# Substitutions in a nanobody designed against a DDE family transposase

The target was a DDE family transposase from Streptomycetaceae.

Target sequence: MFAVELSFTVDRVGVPPSTETVEASVLRNGCGGRTRLEHLRVRRIAQAMFVVAFLAARTAGDASDFARRIGWQVSAELRHLQYIGQRVWTGDDF

Starting nanobody (the binder), numbered sequentially along the chain: QVQLQESGGGLVQAGGSLRLSCAASERTVVILSMGWFRQGPGKEREFAAAINFFWETTYYADSVKGRFTISRDNDKNTVYLQMNSLKPDDTAVYYCAADTRIRRRGLPSESVYDYWGQGTQVTVSS

All structures and outcomes below were computed predictions, and none was tested by experiment.

## Step 1: E56L/I102E

Binder E56, in CDR2, formed a salt bridge with target R43, while binder I102, in CDR3, rested against the target's strand residues E5, F50, V52 and W89. The predicted effect of replacing both was strongly negative. No reliable complex was modelled, plausibly because the pair removed a charge attraction and placed a carboxylate among hydrophobic side chains, beside target E5.

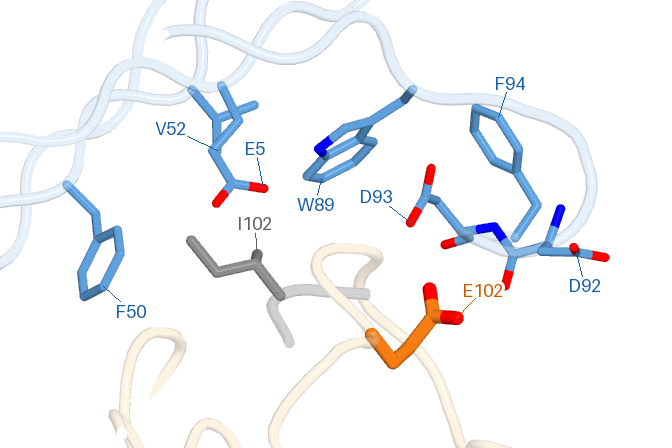
I102E laid onto the earlier pose near target E5, F50, V52 and W89, with the old side chain gray, the new one orange and target residues blue. Here and below, any dashes link polar atoms that lie close in one sampled model; the text follows the consensus of the predictions, so the two can differ.

## Step 2: I102K/R104I

Lysine at binder position 102 was paired with isoleucine in place of R104, which touched target F94 and made a backbone hydrogen bond with target D93. The calculation strongly disfavored the pair and left its placement uncertain. Although lysine could complement target E5, its charge probably suited the surrounding nonpolar surface poorly.

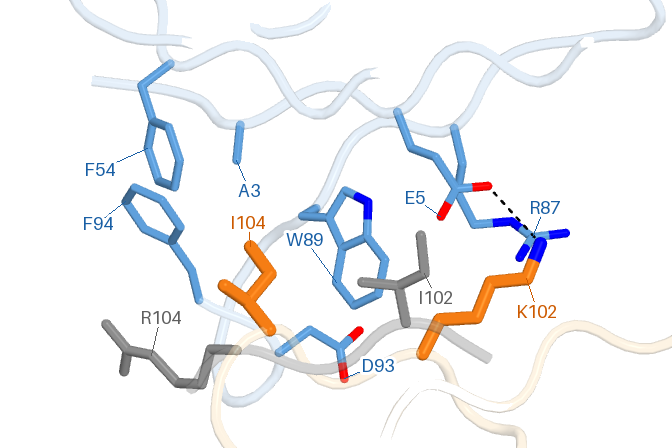
I102K/R104I with target E5, W89, D93 and F94.

## Step 3: I102E/R105N

Glutamate again replaced binder I102, now alongside a substitution of R105, which lay near the like charge of target R41. The predicted effect was large and negative, with no dependable binding mode. Any relief of repulsion was apparently outweighed, most likely by the charge at position 102.

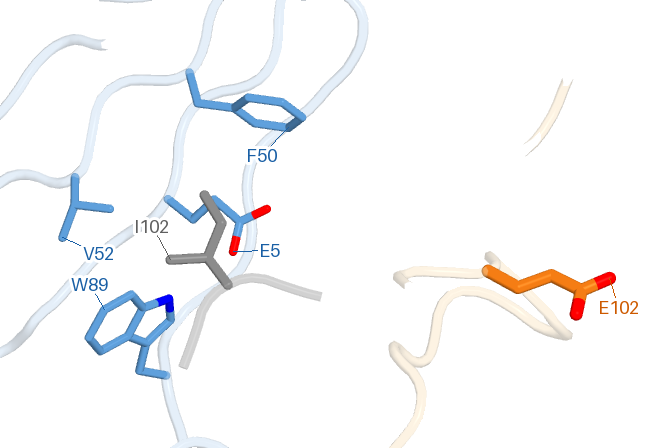
I102E superimposed on the earlier pose, with target E5, F50, V52 and W89.

## Step 4: R103P/R104P

Binder R103 and R104 hydrogen-bonded to the backbone of target D92 and D93, respectively. Two prolines here were heavily disfavored, and the complex was poorly defined. Proline lacks an amide hydrogen and restricts the backbone, so the pair may have distorted CDR3.

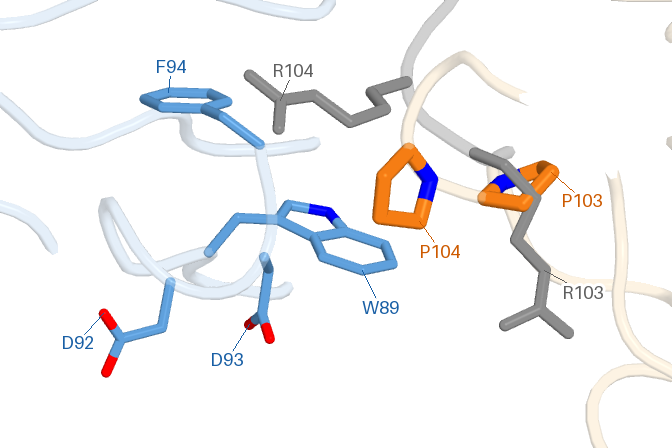
R103P/R104P beside target W89, D92, D93 and F94.

## Step 5: L32Q/F53L/F54L

Binder L32, in CDR1, lay against target I45 and F50. In CDR2, F53 grazed target I45, and binder F54 nestled among target R41, R43, I45, F50 and V52. The triple substitution had a strongly negative predicted effect. No convincing arrangement emerged, perhaps because a polar amide and smaller side chains covered this hydrophobic patch less well.

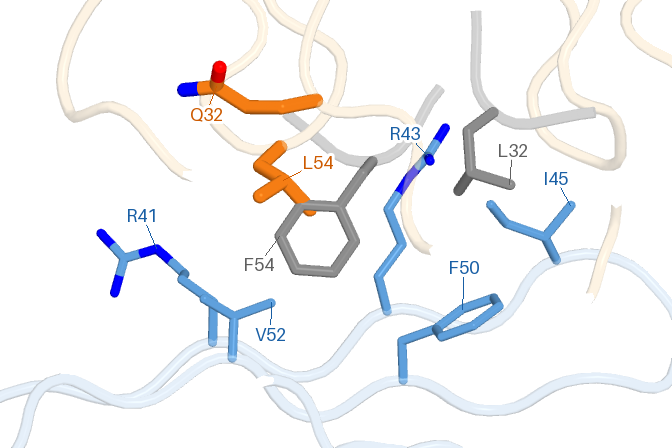
Binder L32Q and F54L with target R41, R43, I45, F50 and V52.

## Step 6: T28W/V30P/F54Y

In CDR1, T28 had no persistent target contact and V30 touched target I45 and F50, as did binder F54. The calculation disfavored this combination by a wide margin and could not place it reliably. Proline may have reshaped CDR1, or the tyrosine hydroxyl may have been costly to bury.

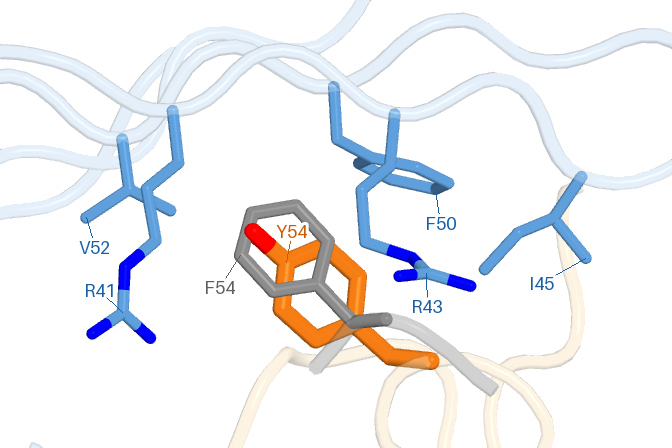
Binder F54Y among target R41, R43, I45, F50 and V52.

## Step 7: L32I/P108G

Binder L32 contacted target I45 and F50, whereas P108, in CDR3, had no lasting contact. The predicted effect was strongly positive, and the variant replaced the starting nanobody as the best design so far.

Binder I32 retained only the contact with target F50, and G108 made no steady contact. Elsewhere, binder V30 reached target A48, binder E56 added a salt bridge to target R41, and the backbone hydrogen bond of binder F54 moved from target R43 to R41. Binder R105 no longer sat near target R41, while binder R103 lost its bond to target D92. These scattered changes suggested that the loops had resettled, through the branching of isoleucine, the flexibility of glycine or both.

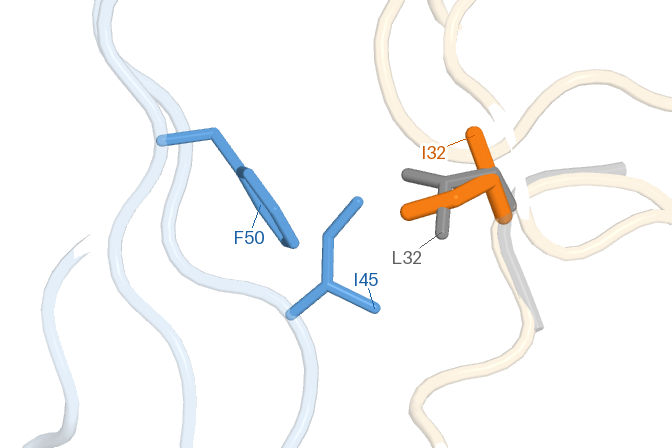
L32I next to target I45 and F50.

## Step 8: I32F/I102K

Both binder isoleucines touched target F50, with I102 also meeting target E5, V52 and W89. Their replacement was strongly disfavored and gave no trustworthy complex. An aromatic ring may have crowded position 32, while lysine again brought charge to a largely nonpolar site.

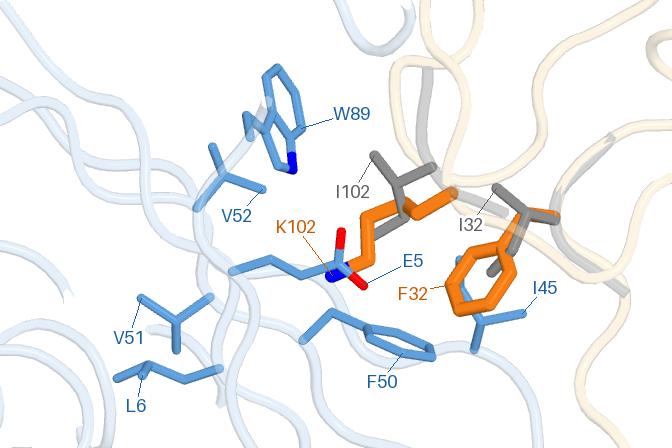
I32F/I102K overlaid on the earlier pose, with target E5, I45, F50, V52 and W89.

## Step 9: E56Y/R101E

Binder E56 formed salt bridges with target R41 and R43, and binder R101 lay near the like charge of target R87. A large negative effect was predicted.

Binder E101 formed a salt bridge with target R87, and Y56 lay against target R43 and hydrogen-bonded to it. However, the salt bridges from position 56 disappeared, as did the backbone bond between binder R104 and target D93. The new ion pair seemingly could not offset these losses.

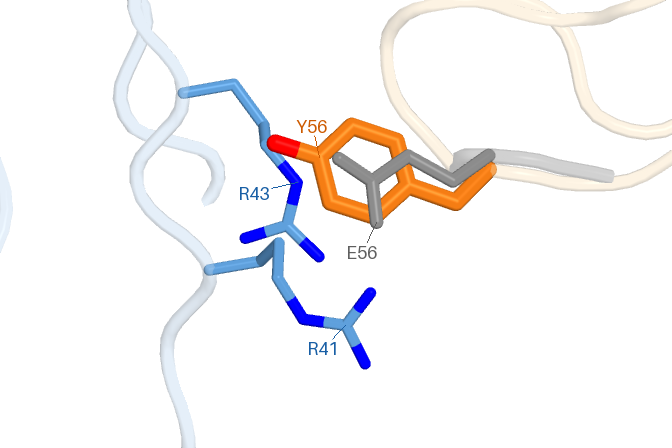
E56Y with target R41 and R43.

## Step 10: I102W/R105Q

Binder I102 sat among target E5, F50, V52 and W89, and R105 now leaned on target F94. The calculation strongly disfavored this variant, whose position on the target remained unresolved. Tryptophan is largely hydrophobic but may have been too bulky for the site.

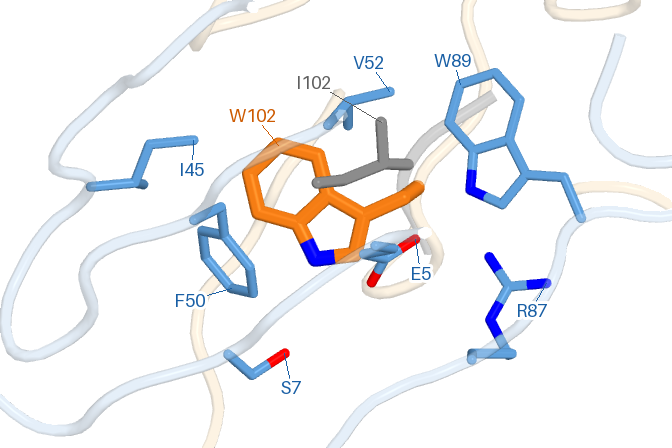
I102W placed on the earlier pose near target E5, F50, V52 and W89.

## Step 11: V30W/I32R/R105F

Binder V30 touched target I45, A48 and F50, binder I32 touched target F50, and binder R105 touched target F94. The predicted effect was sharply negative, and no credible complex resulted. Added bulk and charge in CDR1 probably disrupted the close fit around target F50.

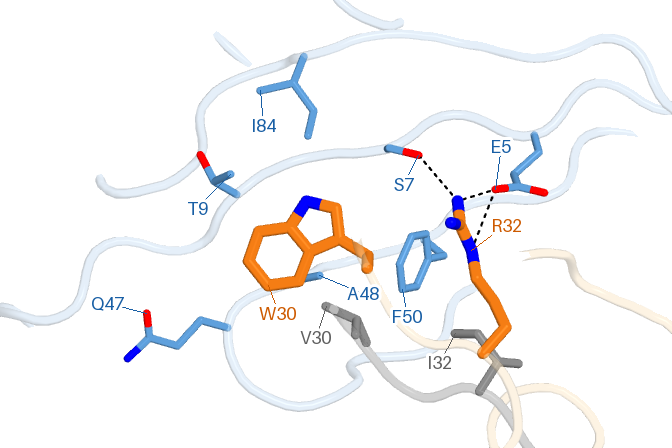
V30W and I32R with target E5, Q47, A48 and F50.

## Step 12: F54L/I102V

Binder F54 and I102, which both contacted target F50 and V52, were exchanged for smaller hydrophobic residues. The pair was heavily disfavored, without a well-defined binding mode. Hydrophobicity alone therefore seemed insufficient, with size and shape mattering at one or both positions.

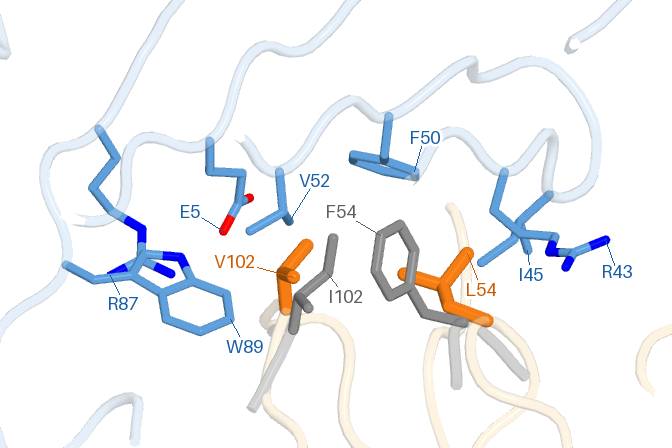
Binder F54L/I102V laid onto the earlier pose, with target R43, I45, F50, V52 and W89.

## Step 13: N52D/E56D/S109E

Binder N52, in CDR2, and S109, in CDR3, had no stable target contacts, while E56 paired with target R41 and R43. The calculation favored this set, and all three substitutions were carried forward.

The shorter D56 kept the salt bridges, although it no longer rested against target R43. Binder D52 and E109 made no steady contacts. Extra negative charge may have complemented the target's arginines at a distance, but the contacts did not explain the gain.

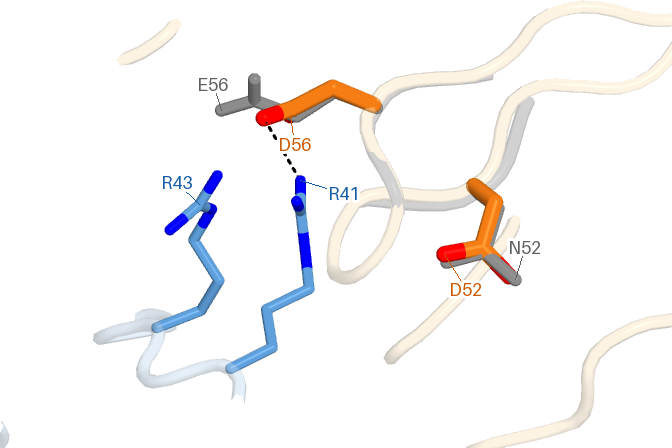
N52D and E56D with target R41 and R43.

## Step 14: T28G/R104F

Binder T28 lacked a regular partner, whereas R104 lay against target W89 and F94 and shared a backbone bond with target D93. The predicted effect was positive, making this the best design so far.

Binder F104 contacted target V52, F54, W89 and F94, though the bond to D93 was lost. Binder R105 left target F94 to hydrogen-bond with the backbone of target D92, and binder W55 and I102 lost contact with target W89. Broader nonpolar packing by the new ring was a likely reason, but G28, still without steady contacts, could also have contributed.

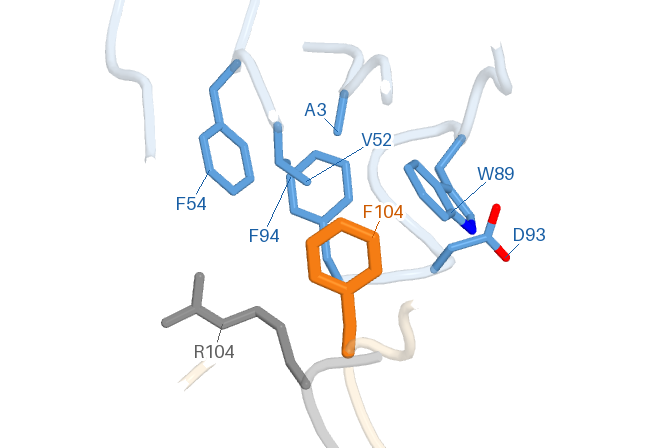
R104F among target V52, F54, W89 and F94.

## Step 15: D56S/I102R/F104T

Binder D56 paired with target R41 and R43, binder I102 met target E5, F50 and V52, and binder F104 occupied the aromatic patch around target W89. Replacing all three was strongly disfavored. The variant could not be placed with confidence, presumably because it gave up both charge pairing and hydrophobic packing.

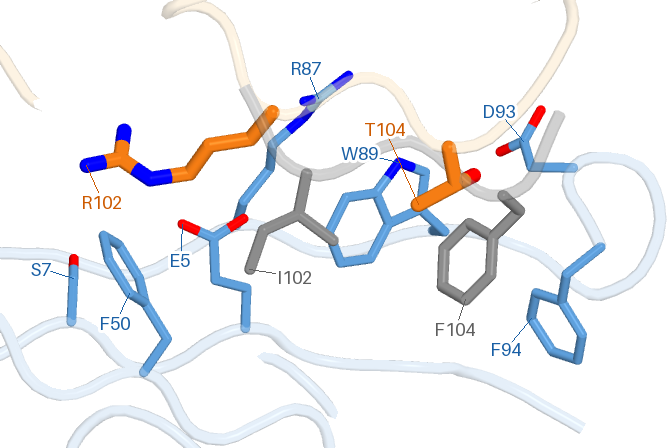
I102R and F104T superimposed on the earlier pose, with target E5, F50, W89 and F94.

## Step 16: V30T/F54Y/D56N

Binder V30 and F54 both touched target I45 and F50, and D56 bridged target R41 and R43. The predicted effect of these conservative substitutions was strongly negative.

Binder T30 and Y54 preserved the packing, and Y54 hydrogen-bonded to the backbone of target R41 and V52. However, N56 only brushed target R43, and binder W55 lost its backbone bond to target R41. Loss of the salt bridges was a probable cause, possibly compounded by burial of the new hydroxyls.

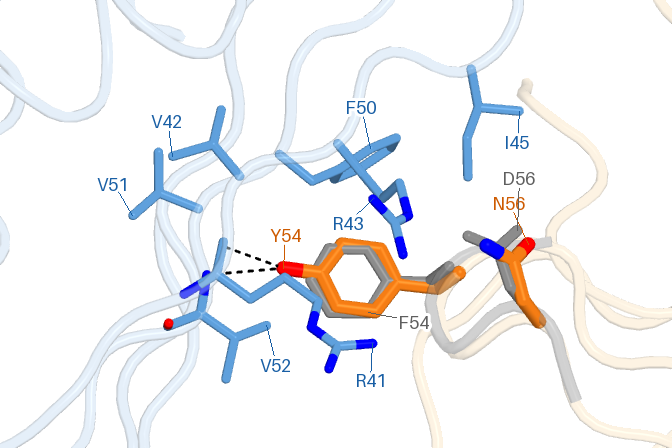
Binder F54Y and D56N with target R41, R43, I45, F50 and V52.

## Step 17: I31L/F53I

Binder I31 made glancing contact with target I45, and binder F53 now rested against the same residue. The calculation disfavored the pair. Both contacts persisted, and I53 added a backbone hydrogen bond to target R43, so the contacts offered no clear reason for the decline.

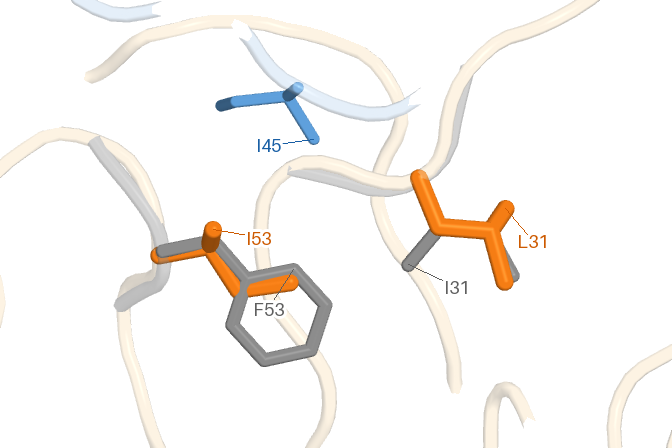
I31L/F53I beside target I45.

## Step 18: I102V/R105M

Binder I102 contacted target E5, F50 and V52, while R105 bonded to the backbone of target D92. The prediction showed a large negative effect.

Binder V102 reached only target E5, and M105 traded the hydrogen bond for contact with target F94. New contacts from binder I32 to target I45 and from binder F104 to target A3 did not compensate. Valine was probably too short to cover target F50 and V52, although the lost bond may also have mattered.

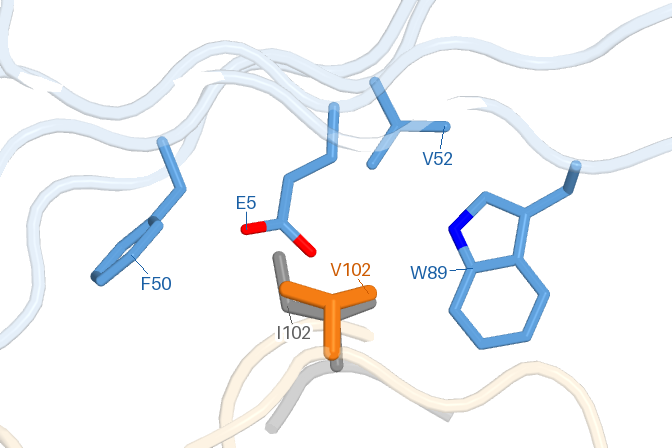
I102V with target E5, F50, V52 and W89.

## Step 19: R101K/R105H

Binder R101 remained near the positive charge of target R87, and R105 bonded to the backbone of target D92. The predicted effect was essentially neutral, and the pair was not retained. Binder K101 only skimmed target R87, while H105 bonded to the backbone of target D93, suggesting some tolerance at these positions.

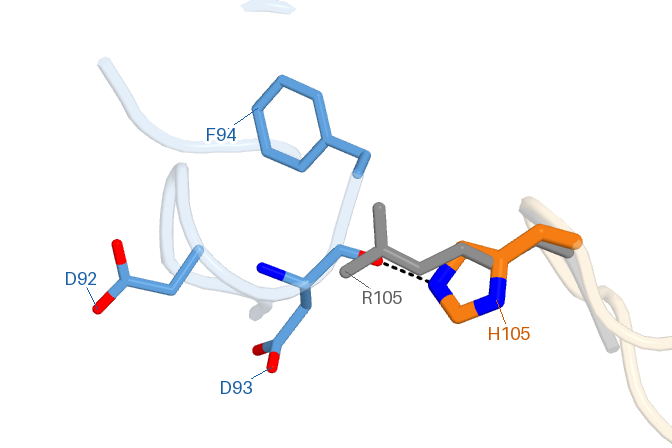
R105H near target D92, D93 and F94.

## The design carrying T28G/L32I/N52D/E56D/R104F/P108G/S109E

The best design overall combined the substitutions of steps 7, 13 and 14. The calculation strongly favored it over the starting nanobody and modelled its interface with confidence.

Final sequence: QVQLQESGGGLVQAGGSLRLSCAASERGVVIISMGWFRQGPGKEREFAAAIDFFWDTTYYADSVKGRFTISRDNDKNTVYLQMNSLKPDDTAVYYCAADTRIRFRGLGEESVYDYWGQGTQVTVSS

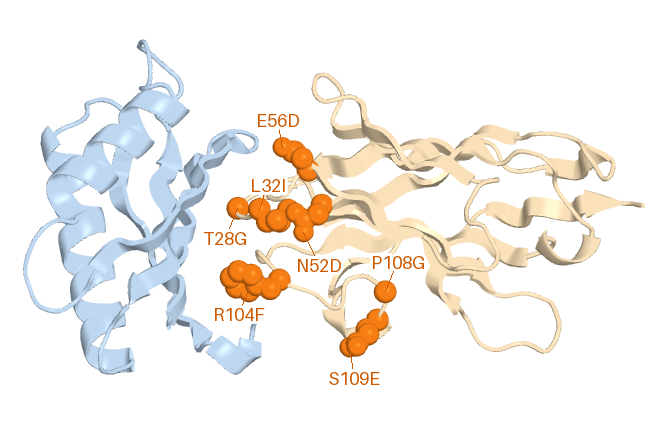
The whole final complex, with the target pale blue, the binder pale orange and side chains that differ from the start as orange spheres.

## What the predictions favored

The predictions favored close hydrophobic coverage of the target's strands. Compact, branched residues at binder positions 30 and 32 met target F50, while binder F54 spanned target R41, R43, I45, F50 and V52. Isoleucine at binder position 102 covered target F50 and V52, and phenylalanine at 104 extended the packing to target F54, W89 and F94.

Beside this surface, the calculation preferred aspartate or glutamate at binder position 56, paired with target R41 and R43. Backbone hydrogen bonds from binder F54 and W55 to target R41 accompanied these salt bridges.

Because substitutions always came in groups, individual roles remained inferences. With that limit, the predictions argued against a neutral residue at binder position 56, leucine or tyrosine at 54, and a charged, bulkier or shorter residue at 102. Bulky or polar residues at 30 and 32, and prolines at contacting loop positions, also appeared only in disfavored variants.